A binding site made entirely of loops poses an awkward chemical problem. On this MurNAc-LAA domain-containing protein from the Terrabacteria group, acidic side chains, aromatic rings and exposed backbone lie close together, and each calls for a different kind of partner.

Target sequence: MPTIYLSPSTQEWNQYVTGSGSEEYNMNLLADALVPYLLSNGIQYKRNRPDMTAGSSVREANAGTYDFYLALHSNGAPEGHYGEERGIIAFYYPGSSKGQRAAELIAEELRKIYPLPNKVTTRETTTLGEVSQSKAPAVLVEIGYHDNYADATWLEGHWDDIAQQLARALTRFFGLPFIYPMTPVGGTVRVSYGTLNLRSYPSPKGNIVANMPNGASVTIYGEWQGWYVVHYGDYVGYAAAAYIDT

The starting design is a 67-residue minibinder with two helices: GVARVKRAYEREKARLTAQIMALFAQLRNADQMSPAEVRRLRRQLMAVQGRFQRLREAYDAWLDRHR

Backbone model:
């Protein structure tokens, strides 16, 4: 199962023109909205903390192993254009095939909900540290302009919608089916012989990542076509729902 | 201790945030201002945001030294 580093902005000095809070506050609301989708889709994550910086977030991610680095930011217009800019930009590193593909999927999904779809773009960057310094394939998304009243207002009304589209982009990027969040429930493995396989894909042909004995306790985070997304200790994967009692 | 420094940071953050919000309130009337006045208010806004950023950076550095 994929693991991402999730890095909502720590920039408290960038206040939303609406007065709702900082870029840090609002991007953490977006990250909070995204987490249930990650869990239900079997996407593991490590999330930065408010006392970190962009630099320390990248260093923490680089000290581990991640399949993808996602930075969540909102934008500010350049001097001379205050309040005049709108849009979404997904930044990726030049020559990163995985970064470019992820950025394009994110932009595609966000165009479906953003009021100005022609202002949802992708762009190369060599200077945004969370992209240029990341060992993992990375995207930094600048999601609307916090100094533009219409963008800030739209963002504040749509955190769940934005989170859904980010999750859809991530499942497409990882080749996984999309699953709506559910309230997690406990389950018990029931097999008459052998073990229940935990797999990296919801198919009998999916790679086996763990074996779960009869009577094992699990937590169910999602359901798709007779498969559960299951946490079993430190393992995350898909298990056939028929062999788990709830 | 850490609690005292955090409270001092939170007080200054609140003060700078209030200044930013007052400047936003003035800038909502930009169409009723001269271009020079609008530029002046935008420079003030950038200056306050810069002070807040430096406050946060100083606080981050202090926390790093006292972990």
């Amino acid at each position: 199962m994929p693991t991402i580093y999730l890095s909502p902005s720590t920039q408290e000095w960038n206040q939303y023109v609406t007065g709702s809070g900082s870029e840090e506050y609002n991007m953490n609301l977006l990250a909070d909205a995204l987490v249930p989708y990650l869990l239900s889709n079997g996407i593991q994550y490590k999330r930065n903390r408010p006392d970190m910086t962009a630099g320390s977030s990248v260093r923490e991610a680089n000290a581990g192993t991640y399949d993808f680095y996602l930075a969540l930011h909102s934008n500010g217009a350049p001097e001379g254009h205050y309040g005049e800019e709108r849009g979404i930009i997904a930044f990726y590193y030049p020559g990163s095939s995985k970064g470019q593909r992820a950025a394009e999927l994110i932009a595609e999904e966000l165009r479906k909900i953003y009021p100005l779809p022609n202002k949802v773009t992708t762009r190369e960057t060599t200077t945004l540290g969370e992209v240029s310094q990341s060992k993992a394939p990375a995207v930094l998304v600048e999601i609307g302009y916090h100094d533009n009243y219409a963008d800030a207002t739209w963002l504040e009304g749509h955190w769940d919608d934005i989170a859904q589209q980010l999750a859809r982009a991530l499942t497409r990027f990882f080749g996984l089916p999309f699953i709506y969040p559910m309230t997690p429930v406990g389950g018990t493995v029931r097999v008459s012989y052998g073990t229940l396989n935990l797999r990296s894909y919801p198919s009998p042909k999916g790679n086996i990542v763990a074996n779960m004995p009869n009577g094992a306790s699990v937590t169910i985070y999602g359901e798709w076509q007779g498969w559960y997304v299951v946490h079993y200790g430190d393992y995350v994967g898909y298990a056939a729902a028929a062999y788990i009692d709830t | 201790g850490v609690a005292r420094v955090k409270r001092a940071y939170e007080r200054e953050k609140a003060r700078l945030t209030a200044q930013i919000m007052a400047l936003f309130a003035q800038l909502r009337n930009a169409d009723q201002m001269s271009p020079a006045e609008v530029r002046r208010l935008r420079r003030q806004l950038m200056a306050v945001q810069g002070r807040f950023q430096r406050l946060r950076e100083a606080y981050d550095a202090w926390l790093d030294r006292h972990r």

All structures and outcomes here are computed predictions, untested by experiment. Each variant carries substitutions in the binder and is compared with the baseline, the best design so far.

Problem: What does F52Y, in helix 2, do to the starting design?

Solution: Predicted affinity is far lower. F52 rests against target E12 and W13, whereas the tyrosine variant cannot be placed reliably. The added hydroxyl may lack room or a hydrogen-bond partner.

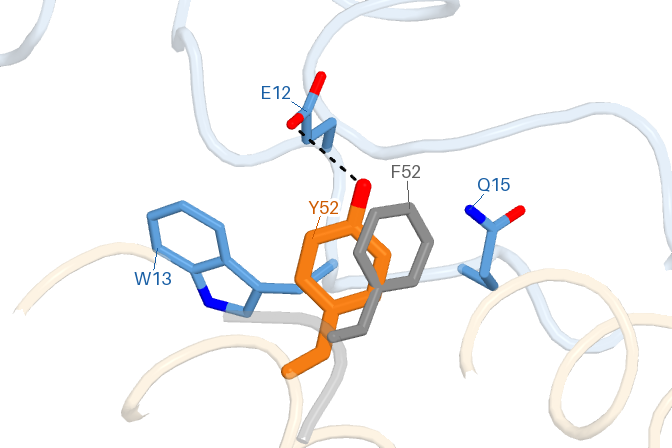
F52Y beside target E12, W13 and Q15, with the old side chain gray, the new one orange and target residues blue. Only one of the repeated predictions is pictured each time, with dashes for its possible hydrogen bonds; the text goes by what most predictions agree on, which may be fewer bonds.

Problem: How does L27F/L45G, with one substitution in each helix, fare?

Solution: It has much lower predicted affinity. Both leucines originally touch target Y82, and the variant has no dependable binding mode. Crowding by phenylalanine or lost packing and helix stability from glycine could be responsible.

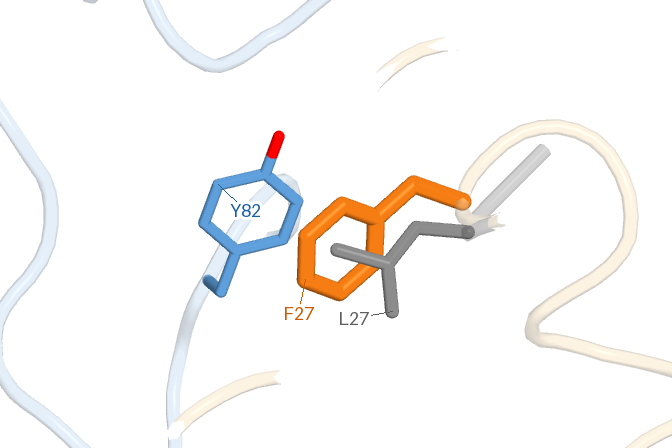
L27F near target Y82, with the variant laid onto the baseline's pose.

Problem: What follows from F24L/D60L, which also alters both helices?

Solution: Predicted affinity is higher, and this becomes the baseline. L24 keeps phenylalanine's contacts with target Q15 and Y82 but loses target V17. L60 packs against target D51, which D60 only grazed. Removing a negative charge beside an aspartate plausibly helps, though neither substitution is tested alone.

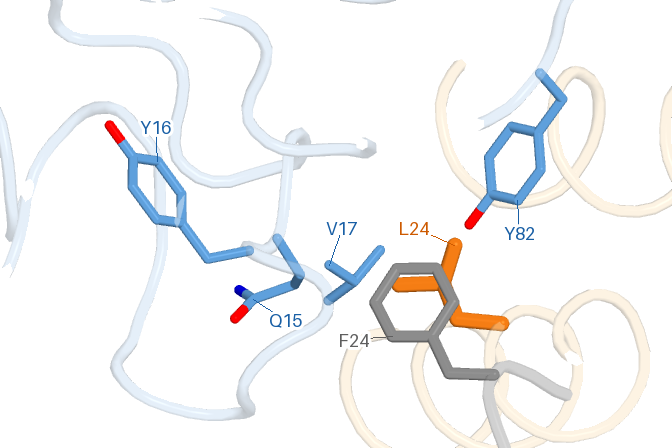
F24L among target Q15, Y16, V17 and Y82.

Problem: Does R56K, in helix 2, make a difference?

Solution: Predicted affinity is about the same, so the baseline stands. Both side chains form a salt bridge with target E12 and hydrogen-bond to the backbone of target P50. Lysine trades a backbone bond to target M52 for one to target T10 and adds a salt bridge to target E24, apparently an even exchange.

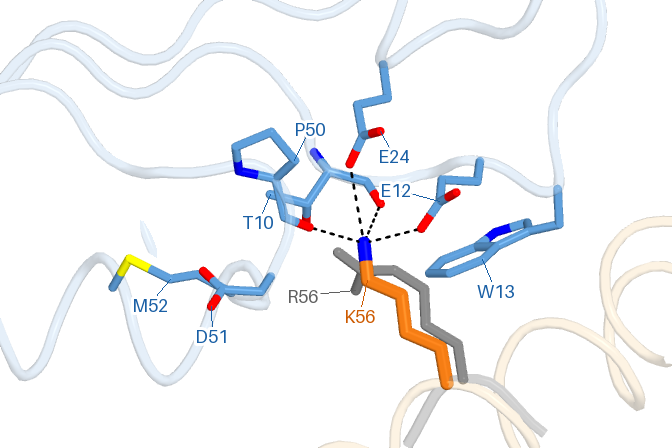
R56K with target T10, E12, E24, P50 and M52.

Problem: What happens with Q49Y, in helix 2?

Solution: The result is far lower predicted affinity. Q49 lies against target W13, but tyrosine yields no trustworthy complex. A rigid ring may not fit where flexible glutamine does.

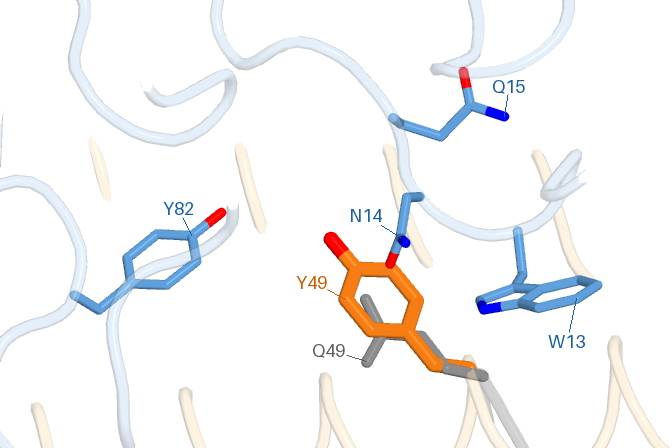
Q49Y near target W13, N14, Q15 and Y82.

Problem: And Q49W, at the same position?

Solution: Predicted affinity is again much lower. The binder's placement becomes uncertain, leaving no clear replacement for glutamine's contact with target W13. Both results suggest limited room for aromatic bulk.

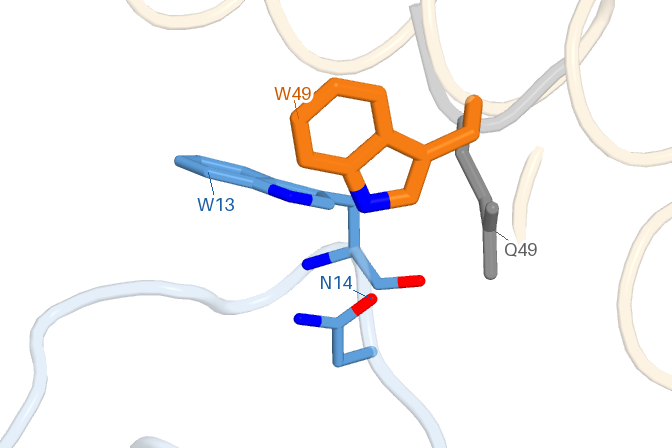
Q49W overlaid on the baseline's pose beside target W13 and N14.

Problem: How does R56V/L60F, in helix 2, compare?

Solution: This pair gives far lower predicted affinity and no reliable arrangement. Valine cannot reproduce arginine's salt bridge to target E12 or its bonds to the target backbone. That loss is a likely cause, but replacing L60 with a ring beside target D51 may contribute.

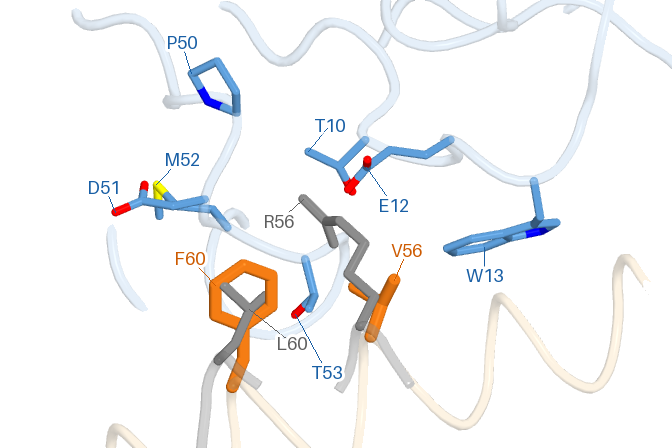
R56V/L60F with target E12, P50, D51 and M52.

Problem: What is the effect of R42K/Q53E, both in helix 2?

Solution: Predicted affinity barely moves, and neither is kept. K42 retains arginine's packing against target Y82 and adds a hydrogen bond to its backbone, while E53 touches target W13 as glutamine did. Binder R28 loses a hydrogen bond to target Y149.

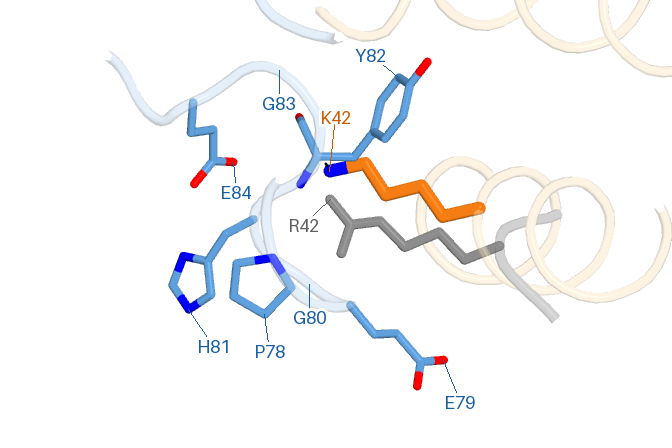
R42K beside target E79, G80, H81 and Y82.

Problem: What does F52Y do now that the baseline carries F24L/D60L?

Solution: Predicted affinity is far lower here too. Phenylalanine's packing against target E12 and W13 gives way to an uncertain complex, suggesting that the hydroxyl is unwelcome in either background.

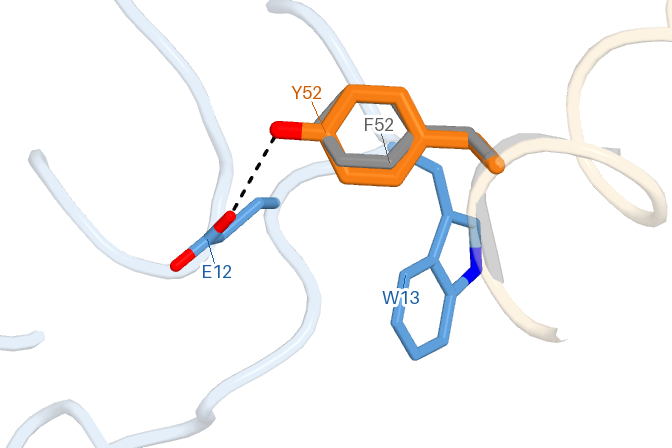
F52Y next to target E12 and W13.

Problem: Where does L24V, in helix 1, rank?

Solution: Its predicted affinity is higher, making it the new baseline. Valine leaves leucine's partners, target Q15 and Y82, for target V17. Binder R28 switches from target Y149 to the backbone of target V17, and binder Q49 hydrogen-bonds to the backbone of target W13. The shorter side chain may let the binder settle against this loop.

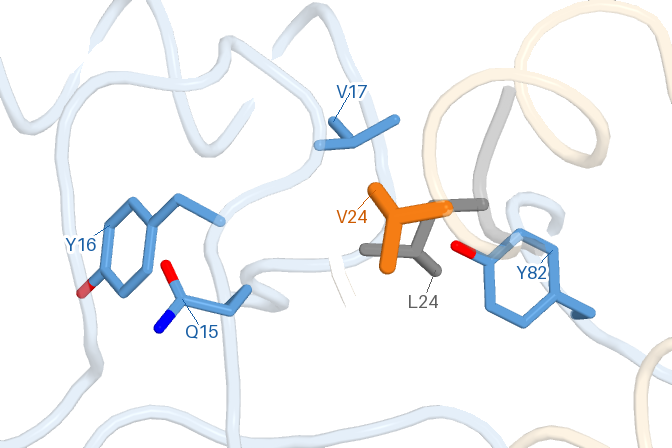
L24V among target Q15, Y16, V17 and Y82.

Problem: What comes of F52I?

Solution: Predicted affinity is lower. The binder sits differently, and isoleucine makes no lasting contact in place of those with target E12 and W13. Hydrophobicity alone seems insufficient, so phenylalanine's flat shape probably matters.

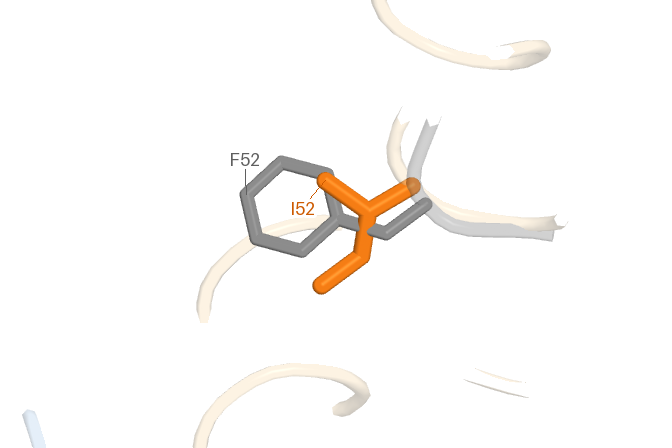
F52I, with the baseline binder laid onto the variant's pose.

Problem: How does the design respond to L45V, in helix 2?

Solution: It shows lower predicted affinity. L45 only brushes target Y82, V45 has no consistent partner, and binder I20 loses contact with target W13. Leucine's reach may matter more than its light contact suggests.

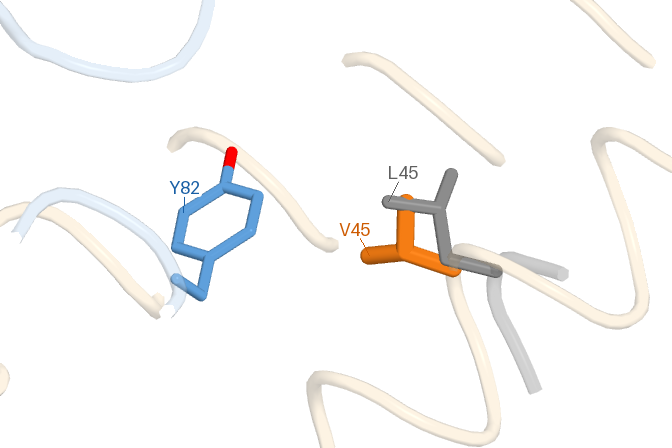
L45V near target Y82.

Problem: What does R42H change?

Solution: Predicted affinity is far higher, and H42 joins the baseline. Arginine packed only against target Y82. Histidine keeps that contact, adds target E79 and hydrogen-bonds to the backbone of target G80. Binder R39 and L45 now pack against target G80 and Y82 respectively, and binder R43 gains a salt bridge to target E79. The compact polar ring appears to seat helix 2 along this loop.

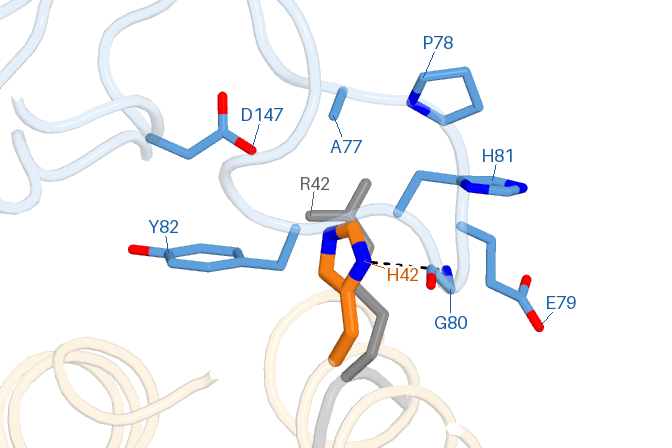
R42H with target P78, E79, G80, H81 and Y82.

Problem: What about Q32R/Q53R, in the connecting loop and helix 2?

Solution: Predicted affinity is essentially unchanged, and the baseline stays. Position 32 has no regular target contact before or after, and R53 meets target W13 as glutamine did.

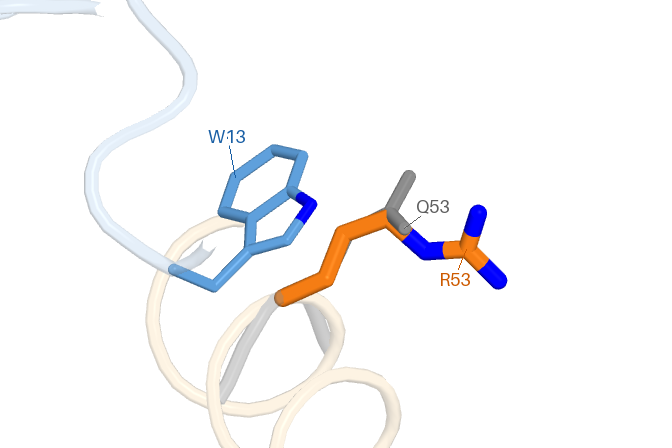
Q53R beside target W13.

Problem: How does T17K/R43H, spanning both helices, perform?

Solution: Predicted affinity holds level, so neither is adopted. Threonine and lysine both merely graze target Q15. H43 replaces the salt bridge to target E79 with a hydrogen bond, which may serve comparably.

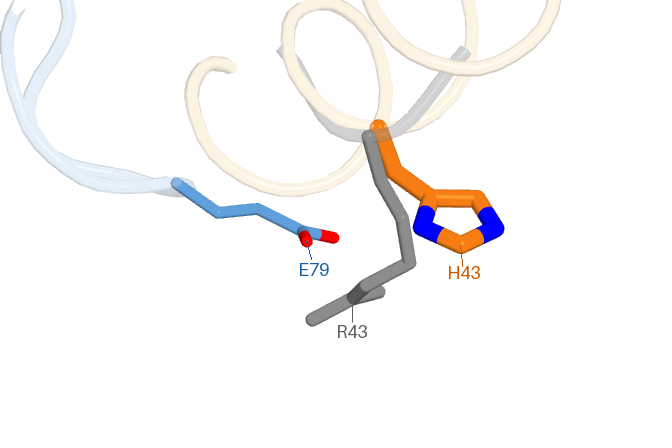
R43H beside target E79.

Problem: What does R56K do with V24 and H42 in place?

Solution: There is little change in predicted affinity, and arginine stays. Lysine preserves the salt bridge to target E12 and the backbone bond to target P50, again swapping target M52 for T10.

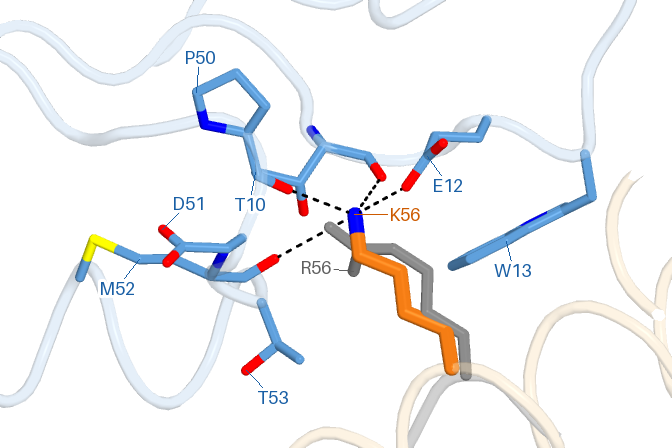
R56K with target T10, E12, W13, P50 and M52.

Problem: What does Q32R do alone?

Solution: Predicted affinity is similar, and the substitution is not kept. Neither side chain engages the target steadily from this loop position.

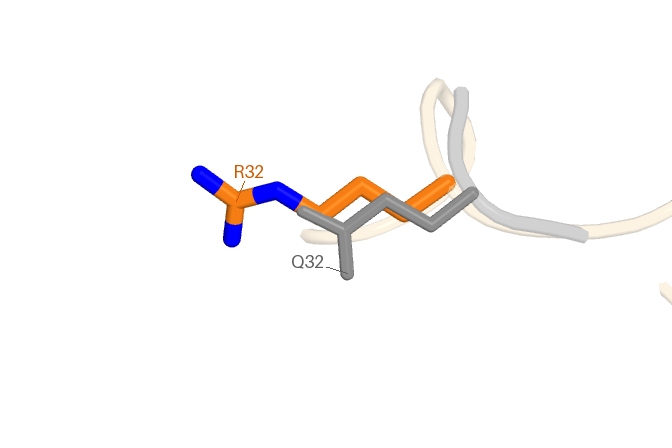
Q32R in the binder.

The best design carries F24V/R42H/D60L and has far higher predicted affinity than the start: GVARVKRAYEREKARLTAQIMALVAQLRNADQMSPAEVRRLHRQLMAVQGRFQRLREAYLAWLDRHR

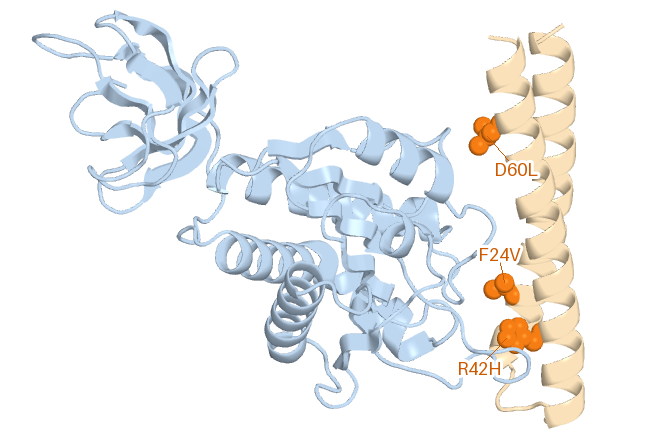
The final complex, with the target pale blue, the binder pale orange and the side chains of F24V/R42H/D60L as orange spheres.

The predictions favor a binder that fits closely against several target loops at once. Along target E79 to Y82, they prefer histidine at binder position 42, supported by leucines at 27 and 45 and a polar partner for target E79 at 43. Beside target V17, they favor a small hydrophobic valine at 24.

Around target E12 and W13, they favor phenylalanine at binder position 52, glutamine at 49, and arginine or lysine at 56 to reach both carboxylate and backbone. Leucine at 60 appears to suit the spot beside target D51, although its separate contribution is unknown. Binder positions 17, 32 and 53 tolerate the polar substitutions tried.

The changes to avoid are tyrosine or isoleucine at 52, large aromatics at 49 and shorter side chains at 45. Added bulk at 27 or 60 and loss of the positive charge at 56 are also suspect, though that evidence comes only from paired substitutions.